Editing a minibinder against CytR

A methionine on one of the target's helices lies where a loop, a helix and a strand of the starting binder converge. The target is the HTH-type transcriptional repressor CytR from Bacteroidota, and the binder is a 93-residue minibinder. However believable they seem, all structures and binding effects here are computed, not measured.

Target sequence: MEKPITIKDIAKKLGLSTSTVSRALSDSWEIKKETKELVIKTAAELNYHPNTQAKGLVTKKSYTIGIVVPELVTSFFPMIISGIQKILMHEGYQILITQSNESAETERTNLSLLEQHMVDGIIISTTSDSFVNSDMYQSLQDNGIPLVFFNRVPSNIDTTKIIIDDKKMAYSAVAHLIGEGYRKIFHFAGPEKLDITKDRMNGYIEAMQDANLPISDSTIIHSGIFIRDGEQTMEDILSGNGEKPDAIFAFNDPVAIGAMKALKRHGLRIPYDVAFVGFSESDMATVVEPYLTSIEQPRVEIGEIAASCMLDKIRTNRLLNKKIVLDAKLNIRESSHKKHNYDKDTILT

Starting binder, the first working design: DDDDDDETEVIEIDLPGGSRATIFPHYRGNNVKILAIIIYRSDDDDEFVDYFLRVLDRVAEYLQRVEEEQRERGHKAPRFILFVRNSVTVVRR

Co-folded model of the target and the binder:
């Protein structure tokens, strides 16, 4: 079995520091062109690097796709990126992944860097305020860089969009809670400027209205997107004098999990005192106690379709835009389903 | 005067089926940190999603550590750029 080639092997062969080789392999922002070319050539001779950059020099394509996402800490965007890479790797593409961290300024800076790097296209999920950078999205398309949006998409620009039907799925989540007998259902909503926040909230509203259940200013609460946001929102409800829910439809799993944590700290039972439904199907949905009912988005498929759309745009040189809406599914678990009620109630009652 | 060990942090990831990944983090001015990631894949495409997620999990751990270290020093967290490349072959093909 042959030993894999390491950065130290390249450095040793060339008489360069490992730092110099590492920086050269990262494509030259700190390293002289001549040194970068020597390192890349040597790496190719040793089968250390893919040959994608050499191909780009011949065809006037970089064979590089830029990816812009809000964050990489949860499994949500990494799963989508894995689907993108699965498609692109078979087509000789490499990827540049950037994080906006919900900052429109950071998103704009990253888009400018991707343009300067001459990427063949950009696959992007926007920040919570997608309107701020609409001029940049339009400029990139006008300059011949195709864009594909997924998950969080702009409403004001004609672009290719890969999404789920958030309203339909939110409706199904709330209808499930109603079907389980819950009546005081609160919605912990996400950031107000996101279309997916509005769509999930409208699904909640429609399900409640169809069941003739009340909605008020106190039943829809914009809590945020993080565990701490759900925890704080639930703590405020439980410690306050206002109306108490018997179920929560949360914007996402982290918000649901935070709220569940606060509920358990107050000695209340899930789902018997308060039921919970999340969204997006985090890894924690089957780790927390009880297991969390959540809407599973087809994350890998979203990525695969986004990459396929991008390749089609690059290959046909057409500015043909598509809106692709994928199915999601509700995974019902003990956070919203009174499993074993009959057996336990028969014994205890 | 070249302090290579201080500037070079290499993260090696062993993946199933003889696949592996190498992460080359380095600092660039304007508070940007670049992670060059090279994935040496096997012929088994059916497991690629799991391989890539393992790489990204290790990246996420690294990002969180750097952000914590900068916060403890009173500095803003850097912007991260991940540059992912695929190797055609690794060793025994």
């Amino acid at each position: 079995m042959e030993k894999p080639i390491t950065i130290k092997d390249i450095a040793k062969k060339l008489g360069l520091s490992t730092s110099t080789v590492s920086r050269a392999l990262s494509d030259s922002w700190e390293i002289k062109k001549e040194t970068k070319e020597l390192v890349i050539k040597t790496a190719a001779e040793l089968n250390y690097h893919p040959n994608t950059q050499a191909k780009g020099l011949v065809t006037k394509k970089s064979y590089t796709i830029g990816i812009v996402v809000p964050e990489l800490v949860t499994s949500f965007f990494p799963m989508i990126i894995s689907g993108i890479q699965k498609i692109l790797m078979h087509e000789g593409y490499q990827i540049l992944i950037t994080q906006s961290n919900e900052s429109a300024e950071t998103e704009r800076t990253n888009l400018s860097l991707l343009e300067q790097h001459m990427v063949d296209g950009i696959i992007i999920s926007t920040t919570s305020d997608s309107f701020v950078n609409s001029d940049m999205y339009q400029s990139l398309q006008d300059n011949g860089i195709p864009l594909v949006f997924f998950n969080r998409v702009p409403s004001n620009i004609d672009t290719t969009k890969i999404i789920i039907d958030d309203k339909k799925m939110a409706y199904s989540a709330v209808a499930h809670l109603i079907g389980e007998g819950y009546r005081k259902i609160f919605h912990f909503a996400g950031p107000e400027k996101l279309d997916i926040t509005k769509d999930r909230m409208n699904g909640y509203i429609e399900a409640m209205q169809d069941a003739n259940l009340p909605i008020s200013d106190s039943t829809i609460i914009h809590s945020g997107i993080f565990i701490r946001d759900g925890e704080q929102t639930m703590e405020d409800i439980l410690s306050g004098n206002g109306e108490k829910p018997d179920a929560i439809f949360a914007f996402n799993d982290p918000v649901a999990i935070g709220a569940m944590k606060a509920l358990k700290r107050h000695g209340l039972r899930i789902p018997y005192d308060v039921a919970f439904v999340g969204f997006s199907e985090s890894d924690m949905a089957t780790v927390v106690e009880p297991y969390l009912t959540s809407i599973e988005q087809p994350r890998v498929e979203i990525g695969e379709i986004a990459a396929s759309c991008m390749l089609d745009k690059i290959r046909t040189n057409r500015l043909l835009n598509k809106k692709i809406v994928l199915d999601a599914k509700l995974n019902i678990r003990e956070s919203s389903h009174k499993k074993h009620n009959y057996d336990k109630d028969t014994i205890l009652t | 005067d070249d302090d290579d060990d201080d500037e070079t942090e290499v993260i090696e990831i062993d993946l199933p089926g003889g696949s592996r990944a190498t992460i080359f983090p380095h600092y660039r001015g304007n508070n940007v940190k670049i992670l060059a990631i090279i994935i040496y894949r096997s012929d088994d495409d059916d497991e690629f999603v799991d391989y890539f997620l393992r790489v990204l999990d290790r990246v996420a751990e690294y990002l969180q550590r750097v952000e914590e270290e900068q916060r403890e020093r009173g500095h803003k967290a850097p912007r991260f750029i991940l540059f992912v490349r695929n190797s055609v072959t690794v060793v025994r093909r």

1. Binder strand residue L82 rests against target L72 and I97 and forms a backbone hydrogen bond with I97. Would L82A be a gain or a loss for binding? A large predicted loss. The mutant has no reliable placement on the target. Alanine can still make backbone bonds, so the missing hydrophobic bulk is the likely cause.

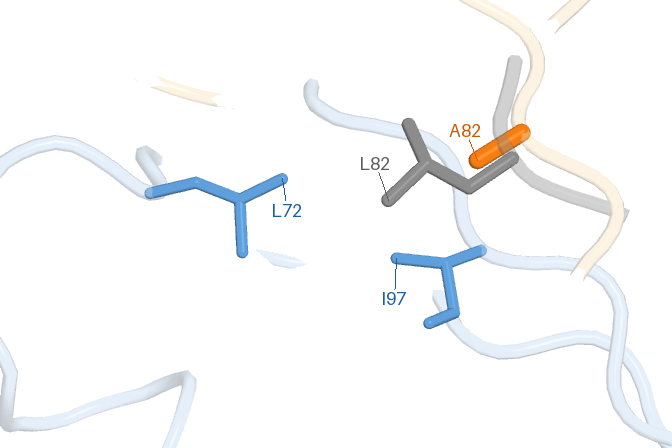
L82A beside target L72 and I97, with the old side chain gray, the new one orange and target residues blue. The close-ups each come from a single predicted structure, whose polar contacts are dashed; the discussion ignores those that don't recur across predictions.

2. On the binder's helix, L53 contacts target P78 and M79, while A60 grazes target L72 and V73. Is there any binding penalty from L53I/A60S? Yes, a penalty is predicted. The binder shifts, I53 meets target S75 instead, and S60 has no steady partner. Binder F48 also loses target K86 and M89. Both new residues suit helices less well, which may contribute.

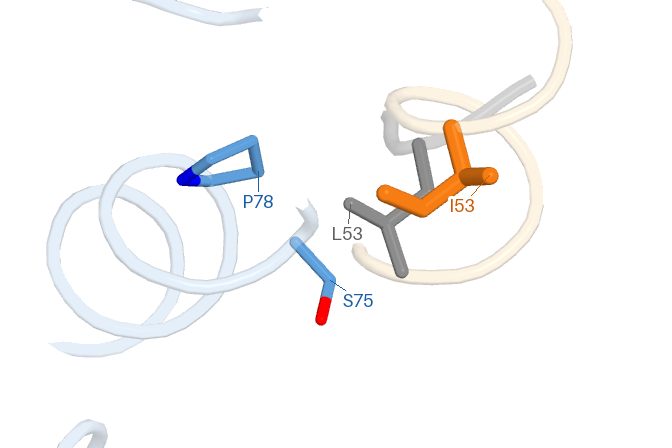
L53I with target S75 and P78, the old binder overlaid on the new pose.

3. On the binder's strand, R79 lies against target T106 and T109, and N86 against target M89. Can R79Q/N86I out-bind the working design? No, the prediction is roughly a tie, and the edits are dropped. In a shifted pose, Q79 only skims target E105, T106 and T109, while I86 settles against target Q85 and I95. One change may offset the other.

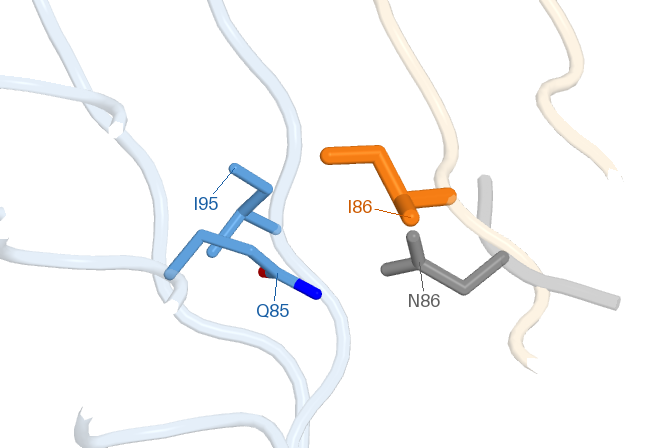
N86I with target Q85 and I95, the old binder overlaid on the new pose.

4. L82R puts arginine in place of the binder leucine that contacts target L72 and I97. Should it be avoided? Yes, predicted binding drops sharply. No convincing bound arrangement emerges, probably because a long, charged side chain fits poorly among these hydrophobic neighbours.

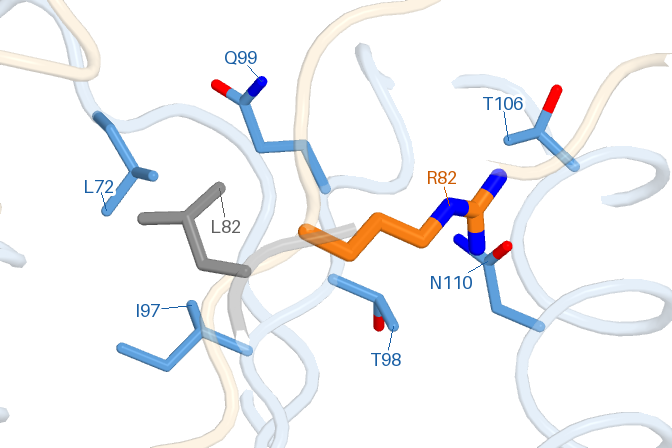
L82R overlaid on the earlier pose, near target L72, I97, T98 and Q99.

5. Binder strand residue F80 brushes target I97, T98 and Q99, and binder F83 leans on target Q94 and L96. Does F80L/F83R improve or worsen binding? It greatly improves predicted binding, and this mutant becomes the working design. L80 fits against target Q99, while R83 keeps both old partners and adds a hydrogen bond to Q94. The pose shifts, bringing binder Y40, D45 and V49 against target M89, K86 and S82 respectively, though contacts with target L72 and T98 loosen. Arginine may suit this partly polar patch, but neither edit is tested alone.

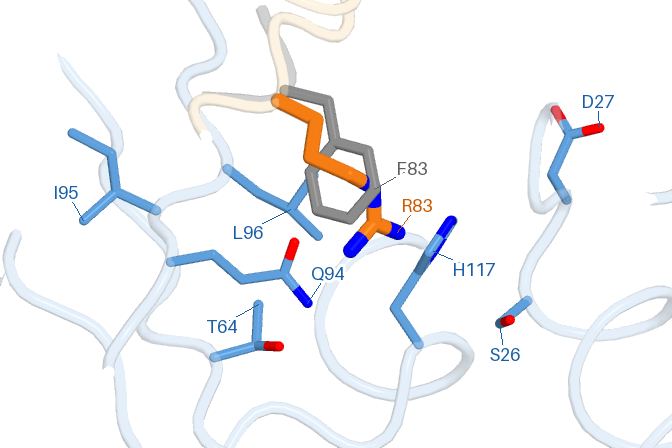
F83R among target residues including D27, T64, Q94 and L96.

6. Binder helix residue F48 touches target M89, and binder L82 still pairs with target I97. Would F48L/L82E be a gain or a loss? A heavy loss in predicted binding. The mutant finds no dependable pose. A charge beside I97 is a plausible cause, in line with the other replacements of L82, though F48L may add to the cost.

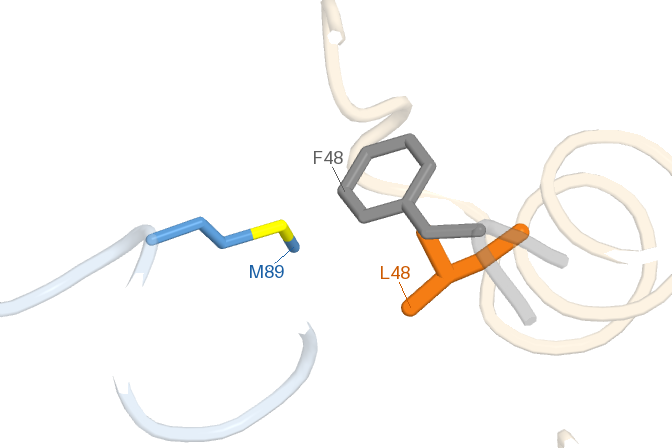
F48L overlaid on the earlier pose, beside target M89.

7. Binder strand residue I81 sits against target L113. Does I81Q carry a binding penalty? Yes, a severe one is predicted. Its position on the target becomes uncertain. In this version of the binder, the strand may depend on isoleucine's nonpolar contact or its preference for an extended backbone.

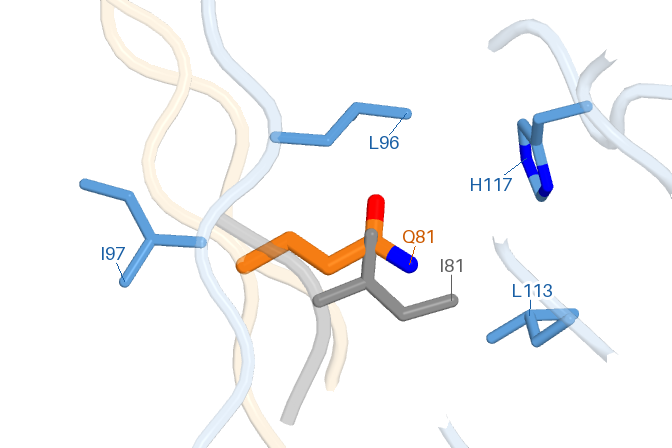
I81Q overlaid on the earlier pose, near target L96, I97, L113 and H117.

8. Binder helix residue V49 contacts target S82 and V300. Can the V49Q mutant out-bind the working design? Yes, it is predicted to, and the edit is carried forward. Q49 makes only light contact with target M79, S82 and V300, which does not explain the gain. Glutamine's greater liking for helices may help.

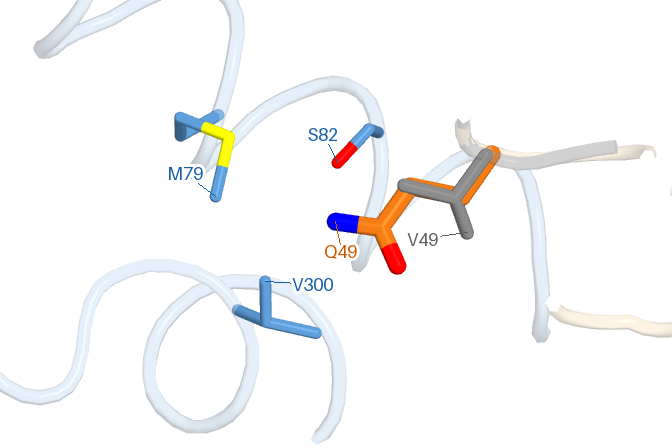
V49Q with target M79, S82 and V300, the old binder overlaid on the new pose.

9. Binder helix residue D45 lies against target K86 and hydrogen-bonds to target H90. Should D45S be avoided? Yes, modelled binding falls steeply. S45 keeps the K86 contact but loses the bond to H90. As the pose shifts, binder F52 parts from target Q85 and I95, although binder F24 gains target W29. An acidic group may be valuable near this lysine and histidine.

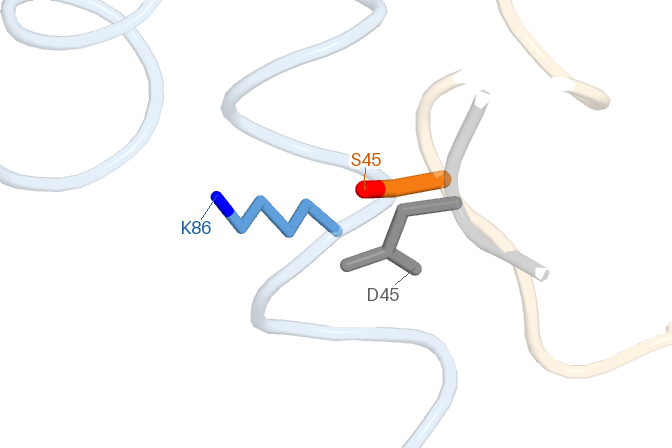
D45S with target K86, the old binder overlaid on the new pose.

10. Binder F48 now rests on target M89 and H90. Does F48Q improve or worsen binding? It worsens predicted binding considerably. Q48 still reaches M89 but not H90, and the binder moves so that its N86 loses M89. A polar amide probably covers the methionine less well than a broad aromatic ring.

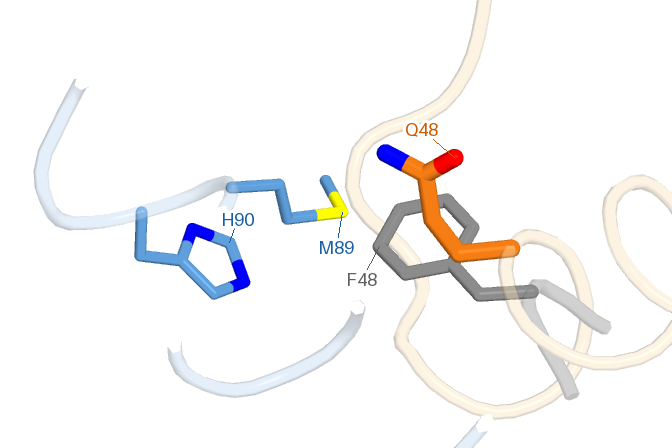
F48Q beside target M89 and H90.

11. Binder helix residue F52 nestles among target I81, S82, Q85 and I95. Would F52Y be a gain or a loss? A major predicted loss. Y52 keeps the target helix contacts but loses I95. The pose shifts, breaking the backbone bond from binder V84 to target I95 and the hydrogen bond from binder N86 to target Q85. The added hydroxyl seems to lack room and may push the binder's strand away.

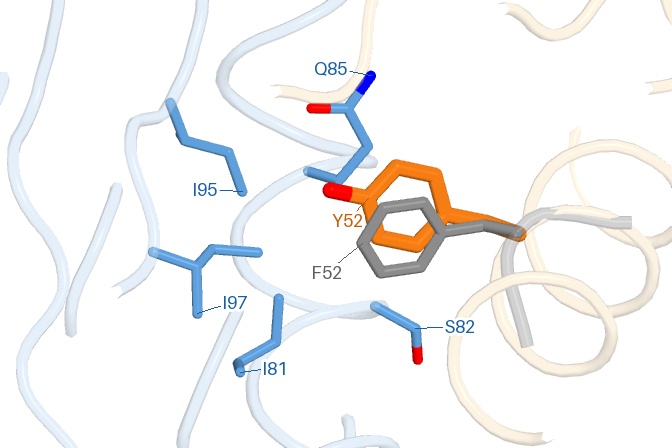
F52Y among target I81, S82, Q85, I95 and I97.

12. Binder D45 engages target K86 and H90, whereas binder strand residue T89 has no lasting target contact. Is there any penalty from D45E/T89D? None; the prediction is a bonus, and both edits join the working design. E45 just grazes target H90, and D89 just reaches target S26. Position 45 stays acidic, but such faint contacts explain little, and either edit could be responsible.

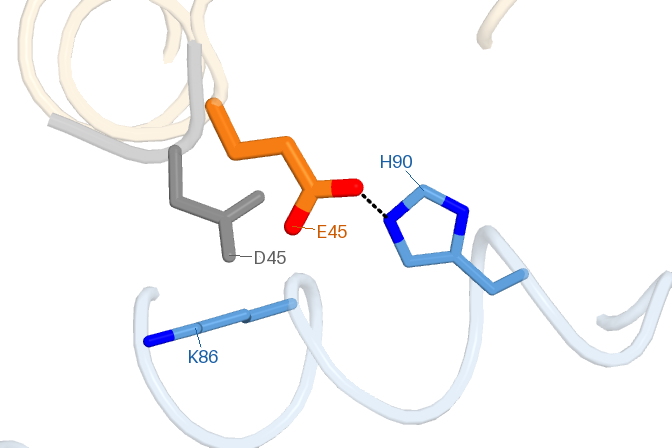
D45E beside target K86 and H90.

13. Binder E45 lightly touches target H90, and binder I81 now only skims target L96, I97 and L113. Can E45T/I81G out-bind the working design? No, it is predicted to fall far short. No trustworthy pose results. Losing the acid may hurt, and flexible glycine may loosen the strand, but the effects cannot be separated.

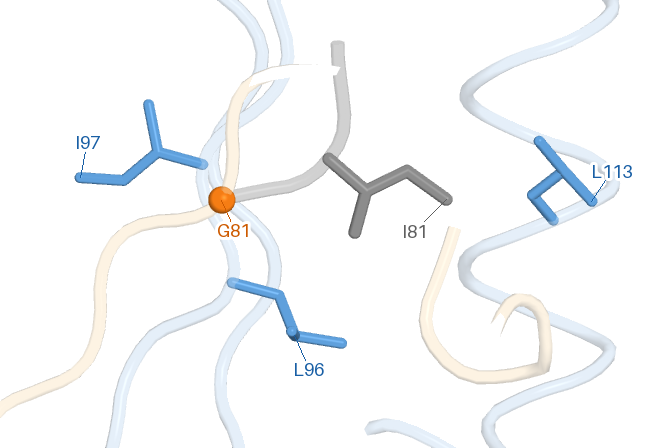
I81G overlaid on the earlier pose, near target L96, I97 and L113.

14. Binder I81 brushes target L96, I97 and L113, and binder R83 lies along L96. Should I81Q/R83L be avoided? Not necessarily; it is about neutral in the prediction, and the working design stays. In a shifted pose, Q81 keeps those light contacts and grazes target H117, while L83 meets target W29, Q94 and L96. Leucine may compensate for glutamine, or the edits kept since mutant 7 may have made I81Q easier to tolerate.

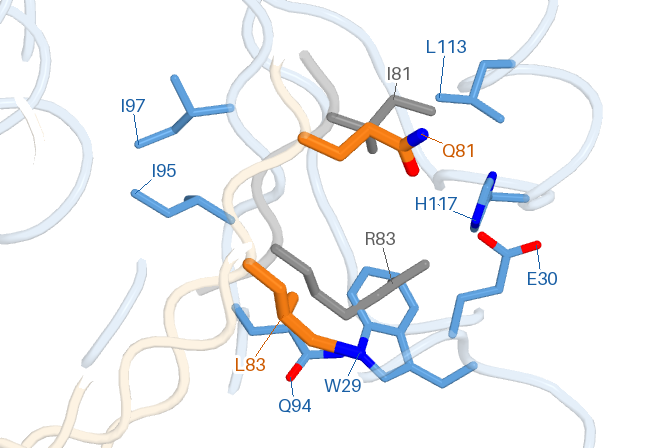
I81Q/R83L among target residues including W29, Q94, L113 and H117.

15. On another binder strand, F24 contacts target I40, K41 and A44, while binder loop residue P78 grazes target N101. Does F24V/P78K improve or worsen binding? It worsens predicted binding. V24 has no steady target contact, K78 still only grazes N101, and binder E67 loses its hydrogen bond to target Q99. Valine is probably too short to reach the target helix, though removing proline may also alter the loop.

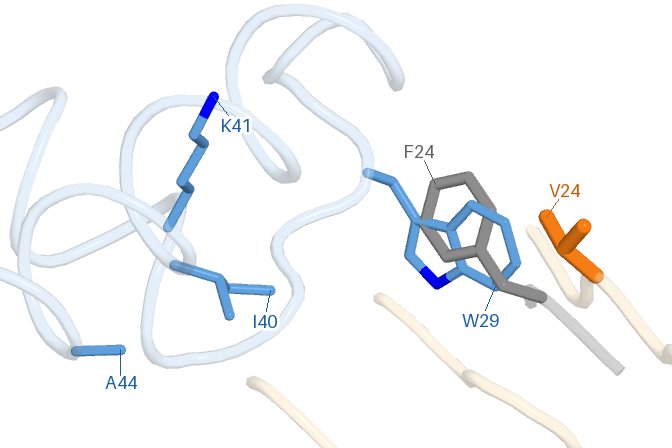
F24V with target W29, I40, K41 and A44.

The best design overall is mutant 12, which carries D45E/V49Q/F80L/F83R/T89D and is predicted to bind far better than the start, with a confidently modelled interface.

Final sequence: DDDDDDETEVIEIDLPGGSRATIFPHYRGNNVKILAIIIYRSDDEDEFQDYFLRVLDRVAEYLQRVEEEQRERGHKAPRLILRVRNSVDVVRR

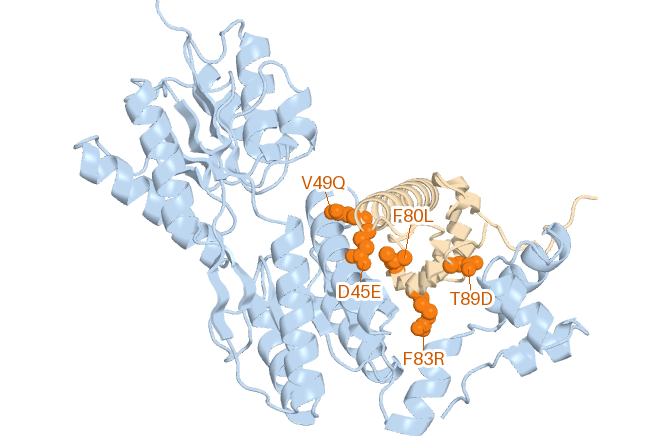
The final complex, with the target pale blue, the binder pale orange and side chains that differ from the start as orange spheres.

The predictions favor a binder strand whose L82 and V84 pair with target I97 and I95, with leucine at binder position 80 and arginine at 83 as a combination. On the binder's helix, they favor phenylalanine at 48 against target M89, phenylalanine at 52 against target I81 and I95, and leucines at 53 and 56 over target P78. Around this hydrophobic centre, they prefer an acid at binder position 45 and glutamine at 49, which hydrogen-bonds to target S82 in the final model. Binder F24 also appears worth keeping against target I40, K41 and A44.

The binder changes they disfavor are a small or charged residue at 82, tyrosine at 52, glutamine at 48 and serine at 45. Isoleucine is the safer choice at binder position 81, where tolerance for glutamine depends on the rest of the design.